# Tuning a nanobody against a bacterial N-acetyltransferase domain

The target, a bacterial N-acetyltransferase domain-containing protein: MSPKTREAAEKGLPNALFTVTLYDKDRLIGMGRVIGDGGTVFQIVDIAVLKSYQGQGYGSLIMEHIMQYIKGVAVESTYVSLIADYPADKLYTKFGFIPTEPDSGGMYIKY

The starting binder, a nanobody: EVQLQASGGGFVQPGGSLRLSCAASGATVSTNTMGWFRQAPGKEREFVSAIRSVLEVTHYYADSVKGRFTISRDNSKNTVYLQMNSLRAEDTATYYCAWLVYNPGRGGRLYWGQGTQVTVSS

Computed backbone of the complex, before any changes:
């Protein structure tokens, strides 16, 4: 997960529609967030699992909680997207996400 | 208060089988994630297996145990099991059960039980 400045985090984190966090004692070991307008578009962001805890199903656990939330609020025409960093695409495919290629592609600008 | 009691360890020859049990109080098995970890002397604790039921029941296994170990649960006894078959010397370790209790708004928290010793030796 790319580092974020304190200023960006302070502006953005309170506006998430849904946040998942996982802890081992006081150590944050996993997280994920959902942003969007609450109806027409949602984006899943910041899925991360601490390196020493990877490969133990926590990524799919985070996704299961996110999808439980999405299924509770989604209506017809709701669009849910994410940017899948390789090799995480296998995780998201299990939940029904499909590539937008060849009809479209992802584009970004980083400040 | 979540309390976990792991049992079923022992001595067994290579190729043998053992069944570990982990009984929980303070939370129900059917609504949480439970798993098994192990730690051999001088090594870091490593993941073995987990069962969870957030959307649907899902079973997870480390590559080193896949096909030999089976995780299961009995909701009436609030207990999770690890059936260990085709045991090898490298499976020798203290086995710990862990429970991940998820509360919306507070996140998921991992609780640990005491270990049970598994020794695989000729």
């Amino acid at each position: 997960m790319s580092p974020k400045t304190r200023e960006a985090a302070e502006k953005g984190l309170p506006n998430a529609l849904f946040t998942v966090t996982l802890y081992d004692k006081d150590r944050l070991i996993g997280m994920g967030r959902v942003i969007g307008d609450g109806g027409t578009v949602f984006q899943i962001v910041d899925i991360a699992v601490l390196k020493s805890y990877q490969g133990q199903g926590y990524g799919s656990l985070i996704m299961e909680h996110i999808m439980q939330y999405i299924k509770g609020v989604a209506v017809e025409s709701t669009y849910v997207s994410l940017i899948a960093d390789y090799p995480a695409d296998k995780l998201y495919t299990k939940f029904g996400f499909i590539p937008t290629e060849p009809d479209s592609g992802g584009m970004y600008i980083k400040y | 208060e979540v309390q976990l009691q792991a049992s079923g360890g022992g001595f067994v020859q290579p190729g043998g089988s053992l069944r570990l049990s982990c009984a929980a109080s303070g939370a129900t098995v059917s609504t949480n994630t439970m798993g098994w970890f192990r730690q051999a002397p001088g090594k870091e604790r490593e993941f073995v297996s987990a069962i969870r039921s957030v959307l649907e029941v899902t079973h997870y296994y480390a590559d080193s145990v896949k096909g030999r170990f089976t995780i299961s649960r009995d909701n009436s006894k609030n207990t999770v099991y690890l059936q260990m078959n085709s045991l090898r010397a490298e499976d020798t370790a203290t086995y710990y059960c862990a429970w991940l209790v998820y509360n919306p708004g507070r996140g998921g928290r991992l609780y640990w039980g005491q270990g049970t010793q598994v020794t695989v030796s000729s």

Numbering is sequential along each chain, not an antibody scheme. All structures and binding changes here are computational predictions, not observations.

The site spans a target strand (Val20 to Asp24), a loop (Gln56, Gly57) and the helix that follows (Tyr58 to Gln68). The binder's CDR3 pairs with the strand, its CDR2 meets the helix, and its framework Phe37 and Phe47 rest against the loop.

Each variant is built on the running best, initially the starting binder. Substitutions carry forward only where stated.

## 1. R52L/R106K/G108D

Binder Arg52, in CDR2, hydrogen-bonds to target Gly57 and Ser60 and lies against Leu61. In CDR3, Arg106 grazes target Thr21 and Tyr23, while Gly108 forms backbone hydrogen bonds with both. Does this trio improve binding, or is it a liability?

Prediction: It's a major liability. No reliable pose emerges, so the three effects cannot be separated.

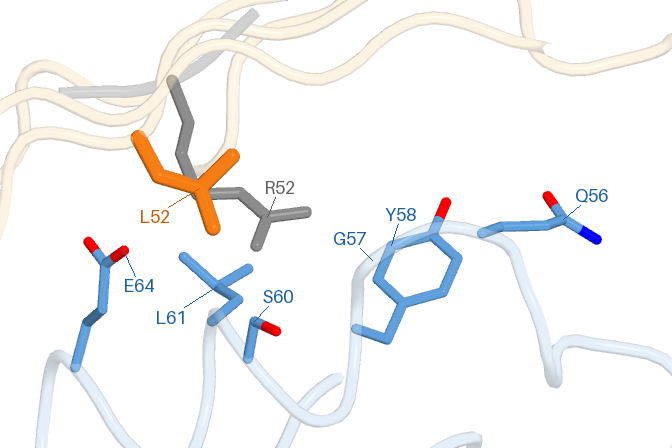
R52L near target Gly57, Ser60 and Leu61, with the old side chain gray, the new one orange and target residues blue. In every panel, a dashed line is a polar contact in that particular model; a bond that most other predictions lack is treated as absent in the text.

## 2. R52S/G107D

Binder Arg52 bonds to target Gly57 and Ser60; Gly107, in CDR3, only brushes target Thr21. Is R52S/G107D an upgrade over the running best for binding?

Prediction: No, it's a downgrade, with no dependable pose. Serine may leave a gap, or aspartate may restrict the loop.

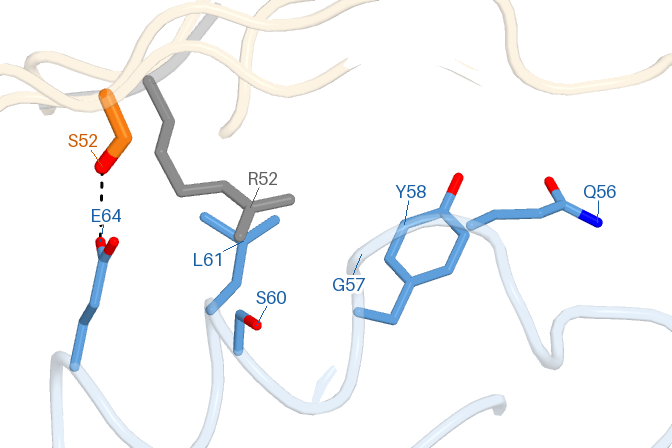
R52S beside target Gly57, Ser60 and Leu61.

## 3. G107E

Binder Gly107, at the fringe of target Thr21, now changes alone. In terms of binding, is G107E an improvement or a regression?

Prediction: A regression. The complex cannot be modelled confidently. Such a marginal contact explains little; this version of the loop may rely on glycine's flexibility.

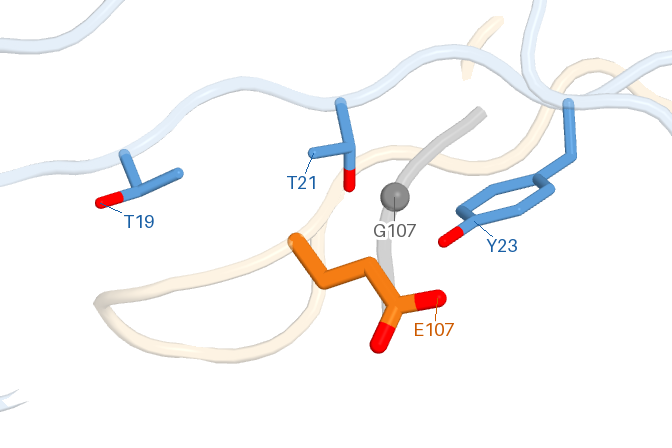
G107E with target Thr19, Thr21 and Tyr23.

## 4. L100D

Binder Leu100, in CDR3, nestles against target Leu22 and Leu61. Is L100D a gain or a loss for binding?

Prediction: Seemingly a loss, and the placement becomes uncertain. Burying a carboxylate between two leucines would probably cost its hydration without supplying a polar partner.

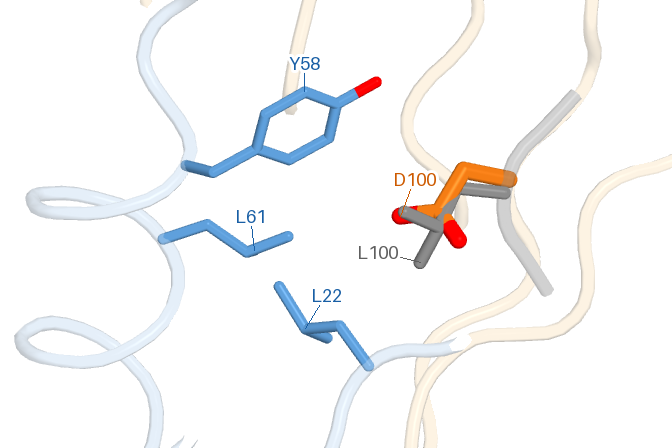
L100D, overlaid on the earlier pose, with target Leu22, Tyr58 and Leu61.

## 5. L55N/G108Q

Binder Leu55, in CDR2, leans on target Glu64 and Gln68; Gly108 pairs with the target strand. Is L55N/G108Q predicted to be the better binder?

Prediction: No, predicted worse, without a convincing pose. Lost helix packing or crowding beside the strand could each be responsible.

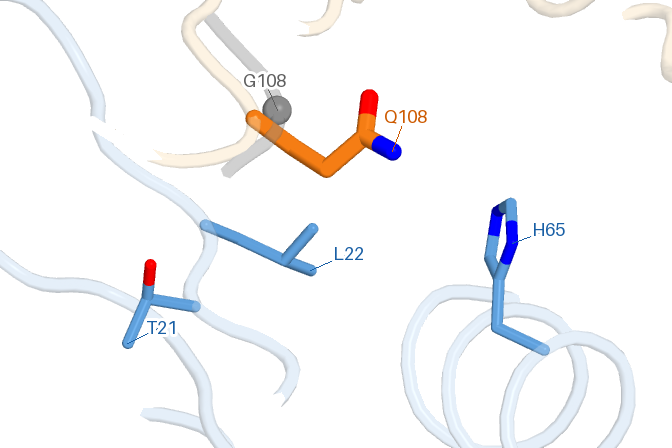
G108Q near target Thr21, Leu22 and His65.

## 6. L55V/L110Y

Binder Leu55 contacts target Glu64 and Gln68. Leu110, in CDR3, bonds backbone to backbone with target Tyr23 and touches Asp24. Does this pair improve binding, or is it a liability?

Prediction: It's a severe liability. No trustworthy pose remains. Tyrosine may be too bulky here, though the shorter valine could also contribute.

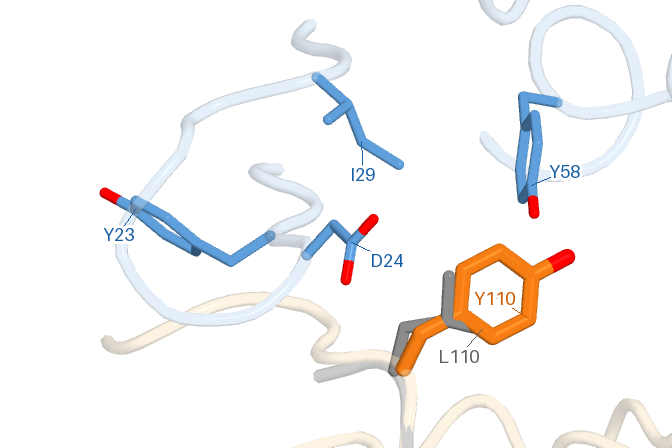
L110Y, overlaid on the earlier pose, with target Tyr23, Asp24, Ile29 and Tyr58.

## 7. L110V

Binder Leu110, against target Tyr23 and Asp24, is the sole change. Is L110V an upgrade for binding?

Prediction: No, it's a steep downgrade, with no well-defined complex. Valine is also hydrophobic and can make the same backbone bonds, so leucine's particular shape probably matters.

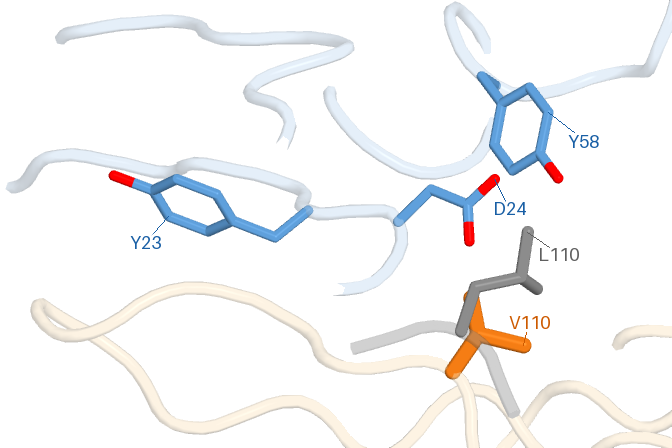
L110V beside target Tyr23, Asp24 and Tyr58.

## 8. T33Y/L55R

Binder Thr33, in CDR1, scarcely reaches target Leu61, while Leu55 rests on target Glu64 and Gln68. For binding, is T33Y/L55R an improvement or a regression?

Prediction: An improvement, and the new running best. Tyr33 hydrogen-bonds to the target Gln56 backbone and covers Gly57, Tyr58 and Leu61, plausibly filling underused space. Arg55 sits near the like charge of target Lys71, and binder Arg52 loses its bond to Gly57. Both substitutions carry forward, their separate contributions unknown.

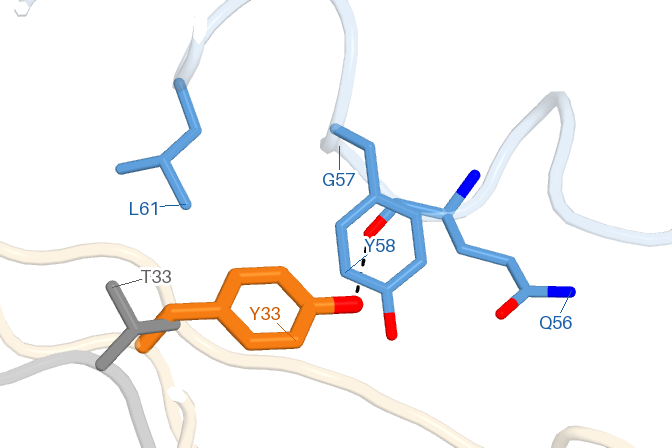
T33Y among target Gln56, Gly57, Tyr58 and Leu61.

## 9. Y33I/L100I

Binder Tyr33 bonds to target Gln56 and covers the start of the helix; Leu100 touches target Leu22, Tyr58 and Leu61. Is Y33I/L100I a gain or a loss for binding?

Prediction: Seemingly a loss. Ile100 keeps the same partners, whereas Ile33 no longer reaches Gln56. That suggests position 33, although neither substitution is isolated.

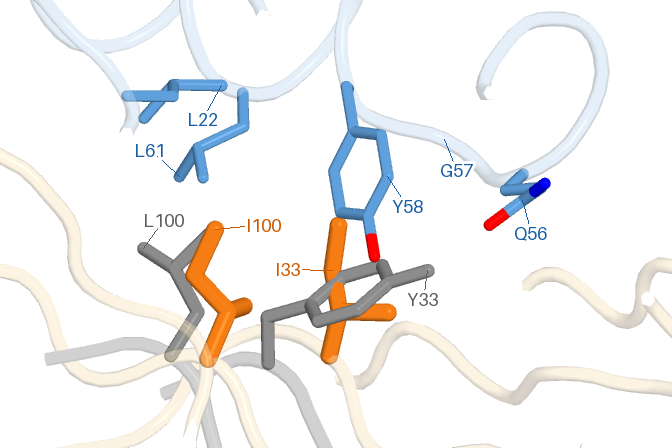
Y33I/L100I with target Leu22, Gln56, Tyr58 and Leu61.

## 10. R52P/L100P

Binder Arg52 now lies along target Ser60 and Leu61 and forms a salt bridge with Glu64. Leu100 meets target Leu22, Tyr58 and Leu61. Is R52P/L100P predicted to be the better binder?

Prediction: No, predicted worse. Pro52 touches target Gly57 and Ser60, and Pro100 retains only Leu61. Binder Glu56 gains a salt bridge with target Lys94, apparently too little to offset thinner packing or possible backbone strain.

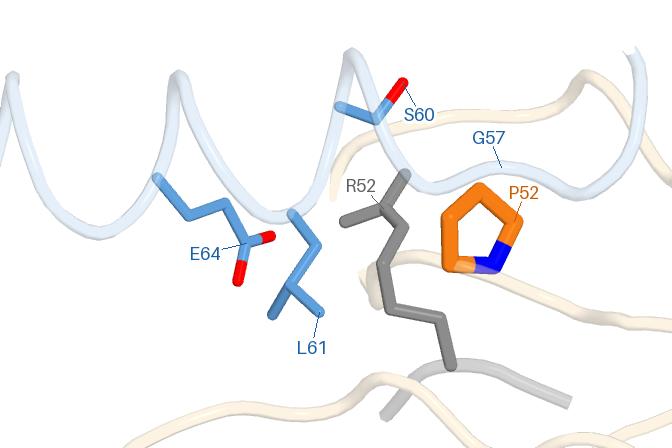
R52P near target Gly57, Ser60, Leu61 and Glu64.

## 11. Y33R/L110F

Binder Tyr33 bonds to target Gln56, and Leu110 adjoins target Tyr23 and Asp24. Does Y33R/L110F improve binding, or is it a liability?

Prediction: It's a major liability, leaving no credible pose. Charge near target Leu61 or a bulky ring at binder position 110 could each fit poorly.

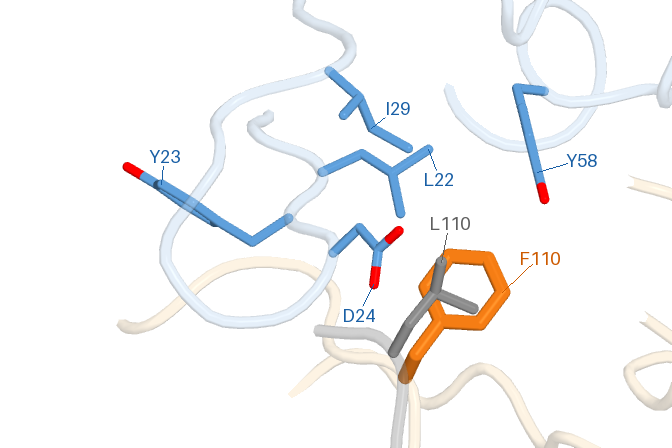
L110F with target Tyr23, Asp24, Ile29 and Tyr58.

## 12. R106T

Binder Arg106 makes only glancing contact with target Tyr23. Is R106T an upgrade for binding?

Prediction: No, it's a sideways move. Thr106 merely skims target Thr21 and Tyr23, so this position probably contributes little. Arg106 stays.

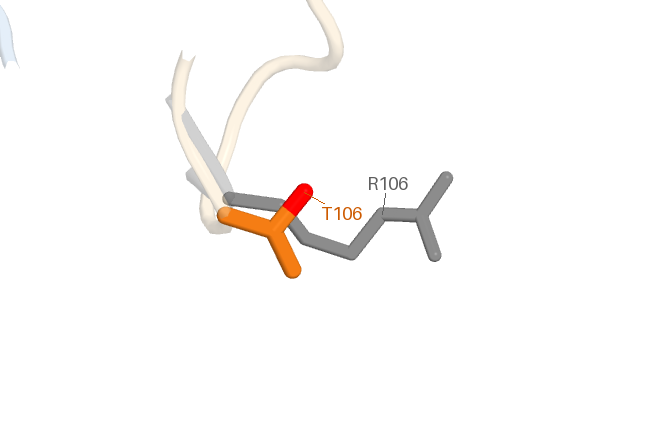
R106T, with no target residue close enough to draw.

## 13. R52N/Y102R/G107Q

Binder Arg52 pairs with target Glu64; in CDR3, Tyr102 rests on target His65 and Gly107 brushes Thr21. For binding, is this variant an improvement or a regression?

Prediction: A large regression. Without a reliable pose, the cause is unclear; losing both the salt bridge and the aromatic contact may contribute.

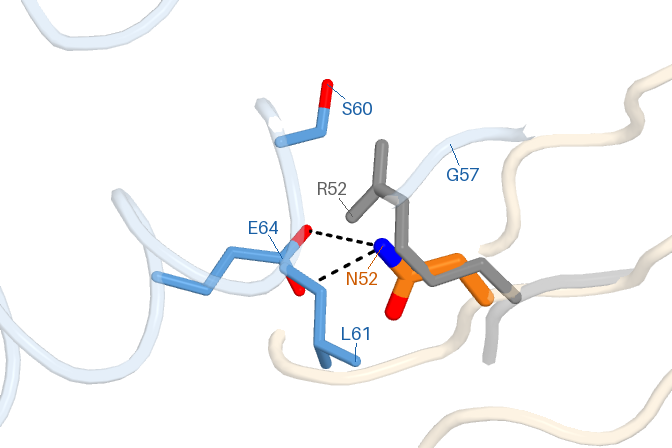
R52N beside target Ser60, Leu61 and Glu64.

## 14. R52I

Binder Arg52, contacting target Ser60, Leu61 and Glu64, changes alone. Is R52I a gain or a loss for binding?

Prediction: Seemingly a gain, so R52I joins the running best. Ile52 fits against target Gly57, Ser60 and Leu61. Binder Asn32 and Val54 both reach target His65, and Val54 adds Gln68. Compact nonpolar packing may seat the binder better than the salt bridge does.

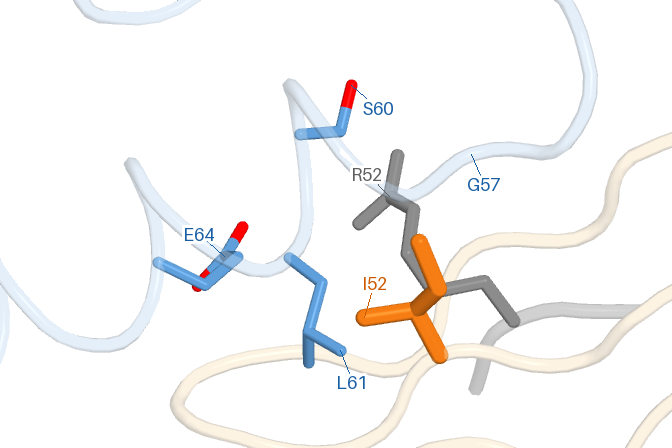
R52I against target Gly57, Ser60 and Leu61.

## 15. N32S/Y33K/L110I

In CDR1, binder Asn32 touches target His65, and Tyr33 bonds to target Gln56 while covering Tyr58 and Leu61. Leu110 contacts target Tyr23, Asp24 and Tyr58. Is this variant predicted to be the better binder?

Prediction: No, predicted far worse. Yet Ser32 hydrogen-bonds to His65, Lys33 keeps the Gln56 bond, and Ile110 retains leucine's partners. The contacts do not explain the drop; buried charge or altered shape might.

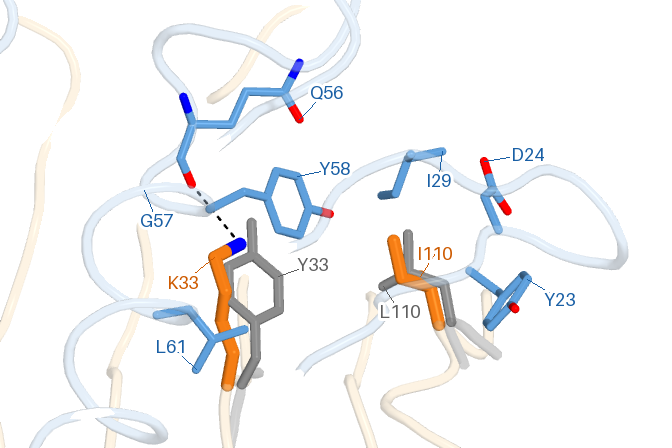
Y33K/L110I with target Tyr23, Asp24, Gln56, Tyr58 and Leu61.

## 16. Y33L

Binder Tyr33 combines a hydrogen bond to target Gln56 with packing on Tyr58 and Leu61. Does Y33L improve binding, or is it a liability?

Prediction: It's a serious liability. Leu33 still touches Tyr58 and Leu61 but cannot make the bond, and binder Arg55 leaves target Met67 and nears Lys71. Tyrosine's ring and hydroxyl probably work together.

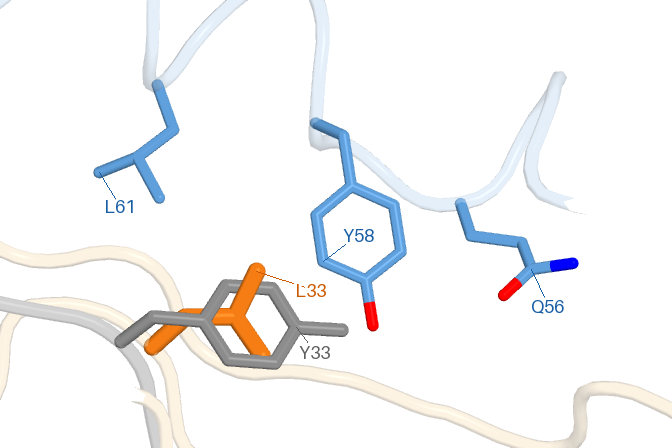
Y33L near target Gln56, Tyr58 and Leu61.

## 17. V54L/G108Y

Binder Val54, in CDR2, touches target Glu64, His65 and Gln68; Gly108 bonds to the backbone of target Thr21 and Tyr23. Is V54L/G108Y an upgrade for binding?

Prediction: No, it's a downgrade. Tyr108 preserves the strand pairing, contacts target Val20 and Leu22, and hydrogen-bonds to His65. Leu54 keeps only Glu64, and binder Asn32 loses His65. The added ring may displace its neighbors.

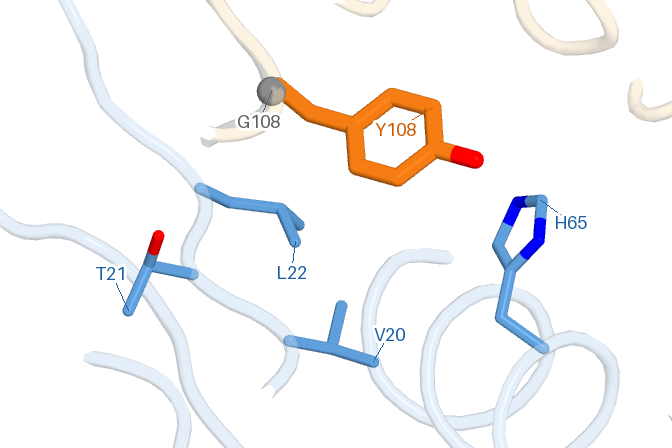
G108Y among target Val20, Thr21, Leu22 and His65.

## 18. V54L

Binder Val54, against target Glu64, His65 and Gln68, now changes alone. For binding, is V54L an improvement or a regression?

Prediction: Neither; it performs on par, and Val54 stays. Leu54 holds Glu64 and His65. This tolerance implicates G108Y in the previous variant's decline, despite its extra contacts.

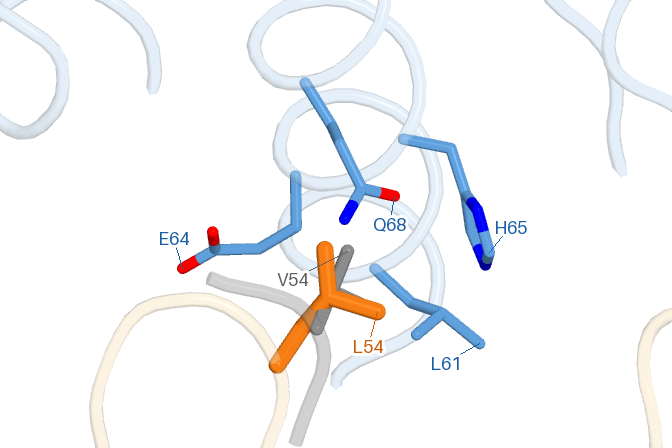
V54L beside target Glu64, His65 and Gln68.

## 19. T58I/G107E/R109L

Binder Thr58, in CDR2, barely meets target Glu64, and Gly107 brushes target Thr21. Arg109, in CDR3, lies on target Tyr23 and hydrogen-bonds to the Lys25 backbone. Is this variant a gain or a loss for binding?

Prediction: Seemingly a gain, and all three carry forward. Ile58 packs against Glu64, while Glu107 and Leu109 both contact Tyr23, perhaps outweighing the lost Lys25 bond. No single substitution can take credit. G107E alone is unfavorable in the starting binder, so its effect may depend on context.

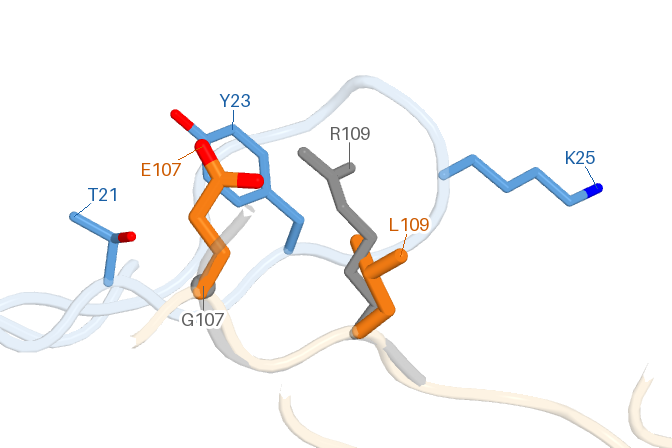
R109L/G107E with target Thr21, Tyr23 and Lys25.

## The best design and what the target wants

The overall best carries T33Y/R52I/L55R/T58I/G107E/R109L: EVQLQASGGGFVQPGGSLRLSCAASGATVSTNYMGWFRQAPGKEREFVSAIISVREVIHYYADSVKGRFTISRDNSKNTVYLQMNSLRAEDTATYYCAWLVYNPGREGLLYWGQGTQVTVSS

It is predicted to bind far better than the start, with moderate confidence in the modelled interface.

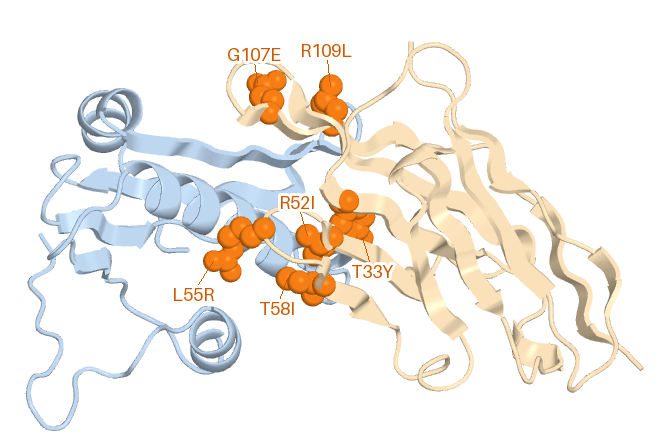
The final complex, with the target pale blue, the binder pale orange and side chains differing from the start as orange spheres.

At the target's loop and helix, the predictions favor binder Tyr33, bonding to Gln56 and covering Tyr58 and Leu61, alongside compact, nonpolar Ile52 and Leu100. Further along, valine or leucine serves at binder position 54, and Arg55 forms a salt bridge with target Glu64 in the final model, though its own benefit is untested.

At the target strand, they favor backbone pairing through binder Gly108 and Leu110, with Glu107 and Leu109 against target Tyr23 in the best combination. Binder position 106 accepts arginine or threonine.

The predictions argue against aspartate at binder position 100, side chains at 108, and replacing Tyr33 or Leu110. Every variant altering Leu110 fares far worse, even with similar hydrophobic residues. On this surface, shape appears to matter more than simply adding contacts.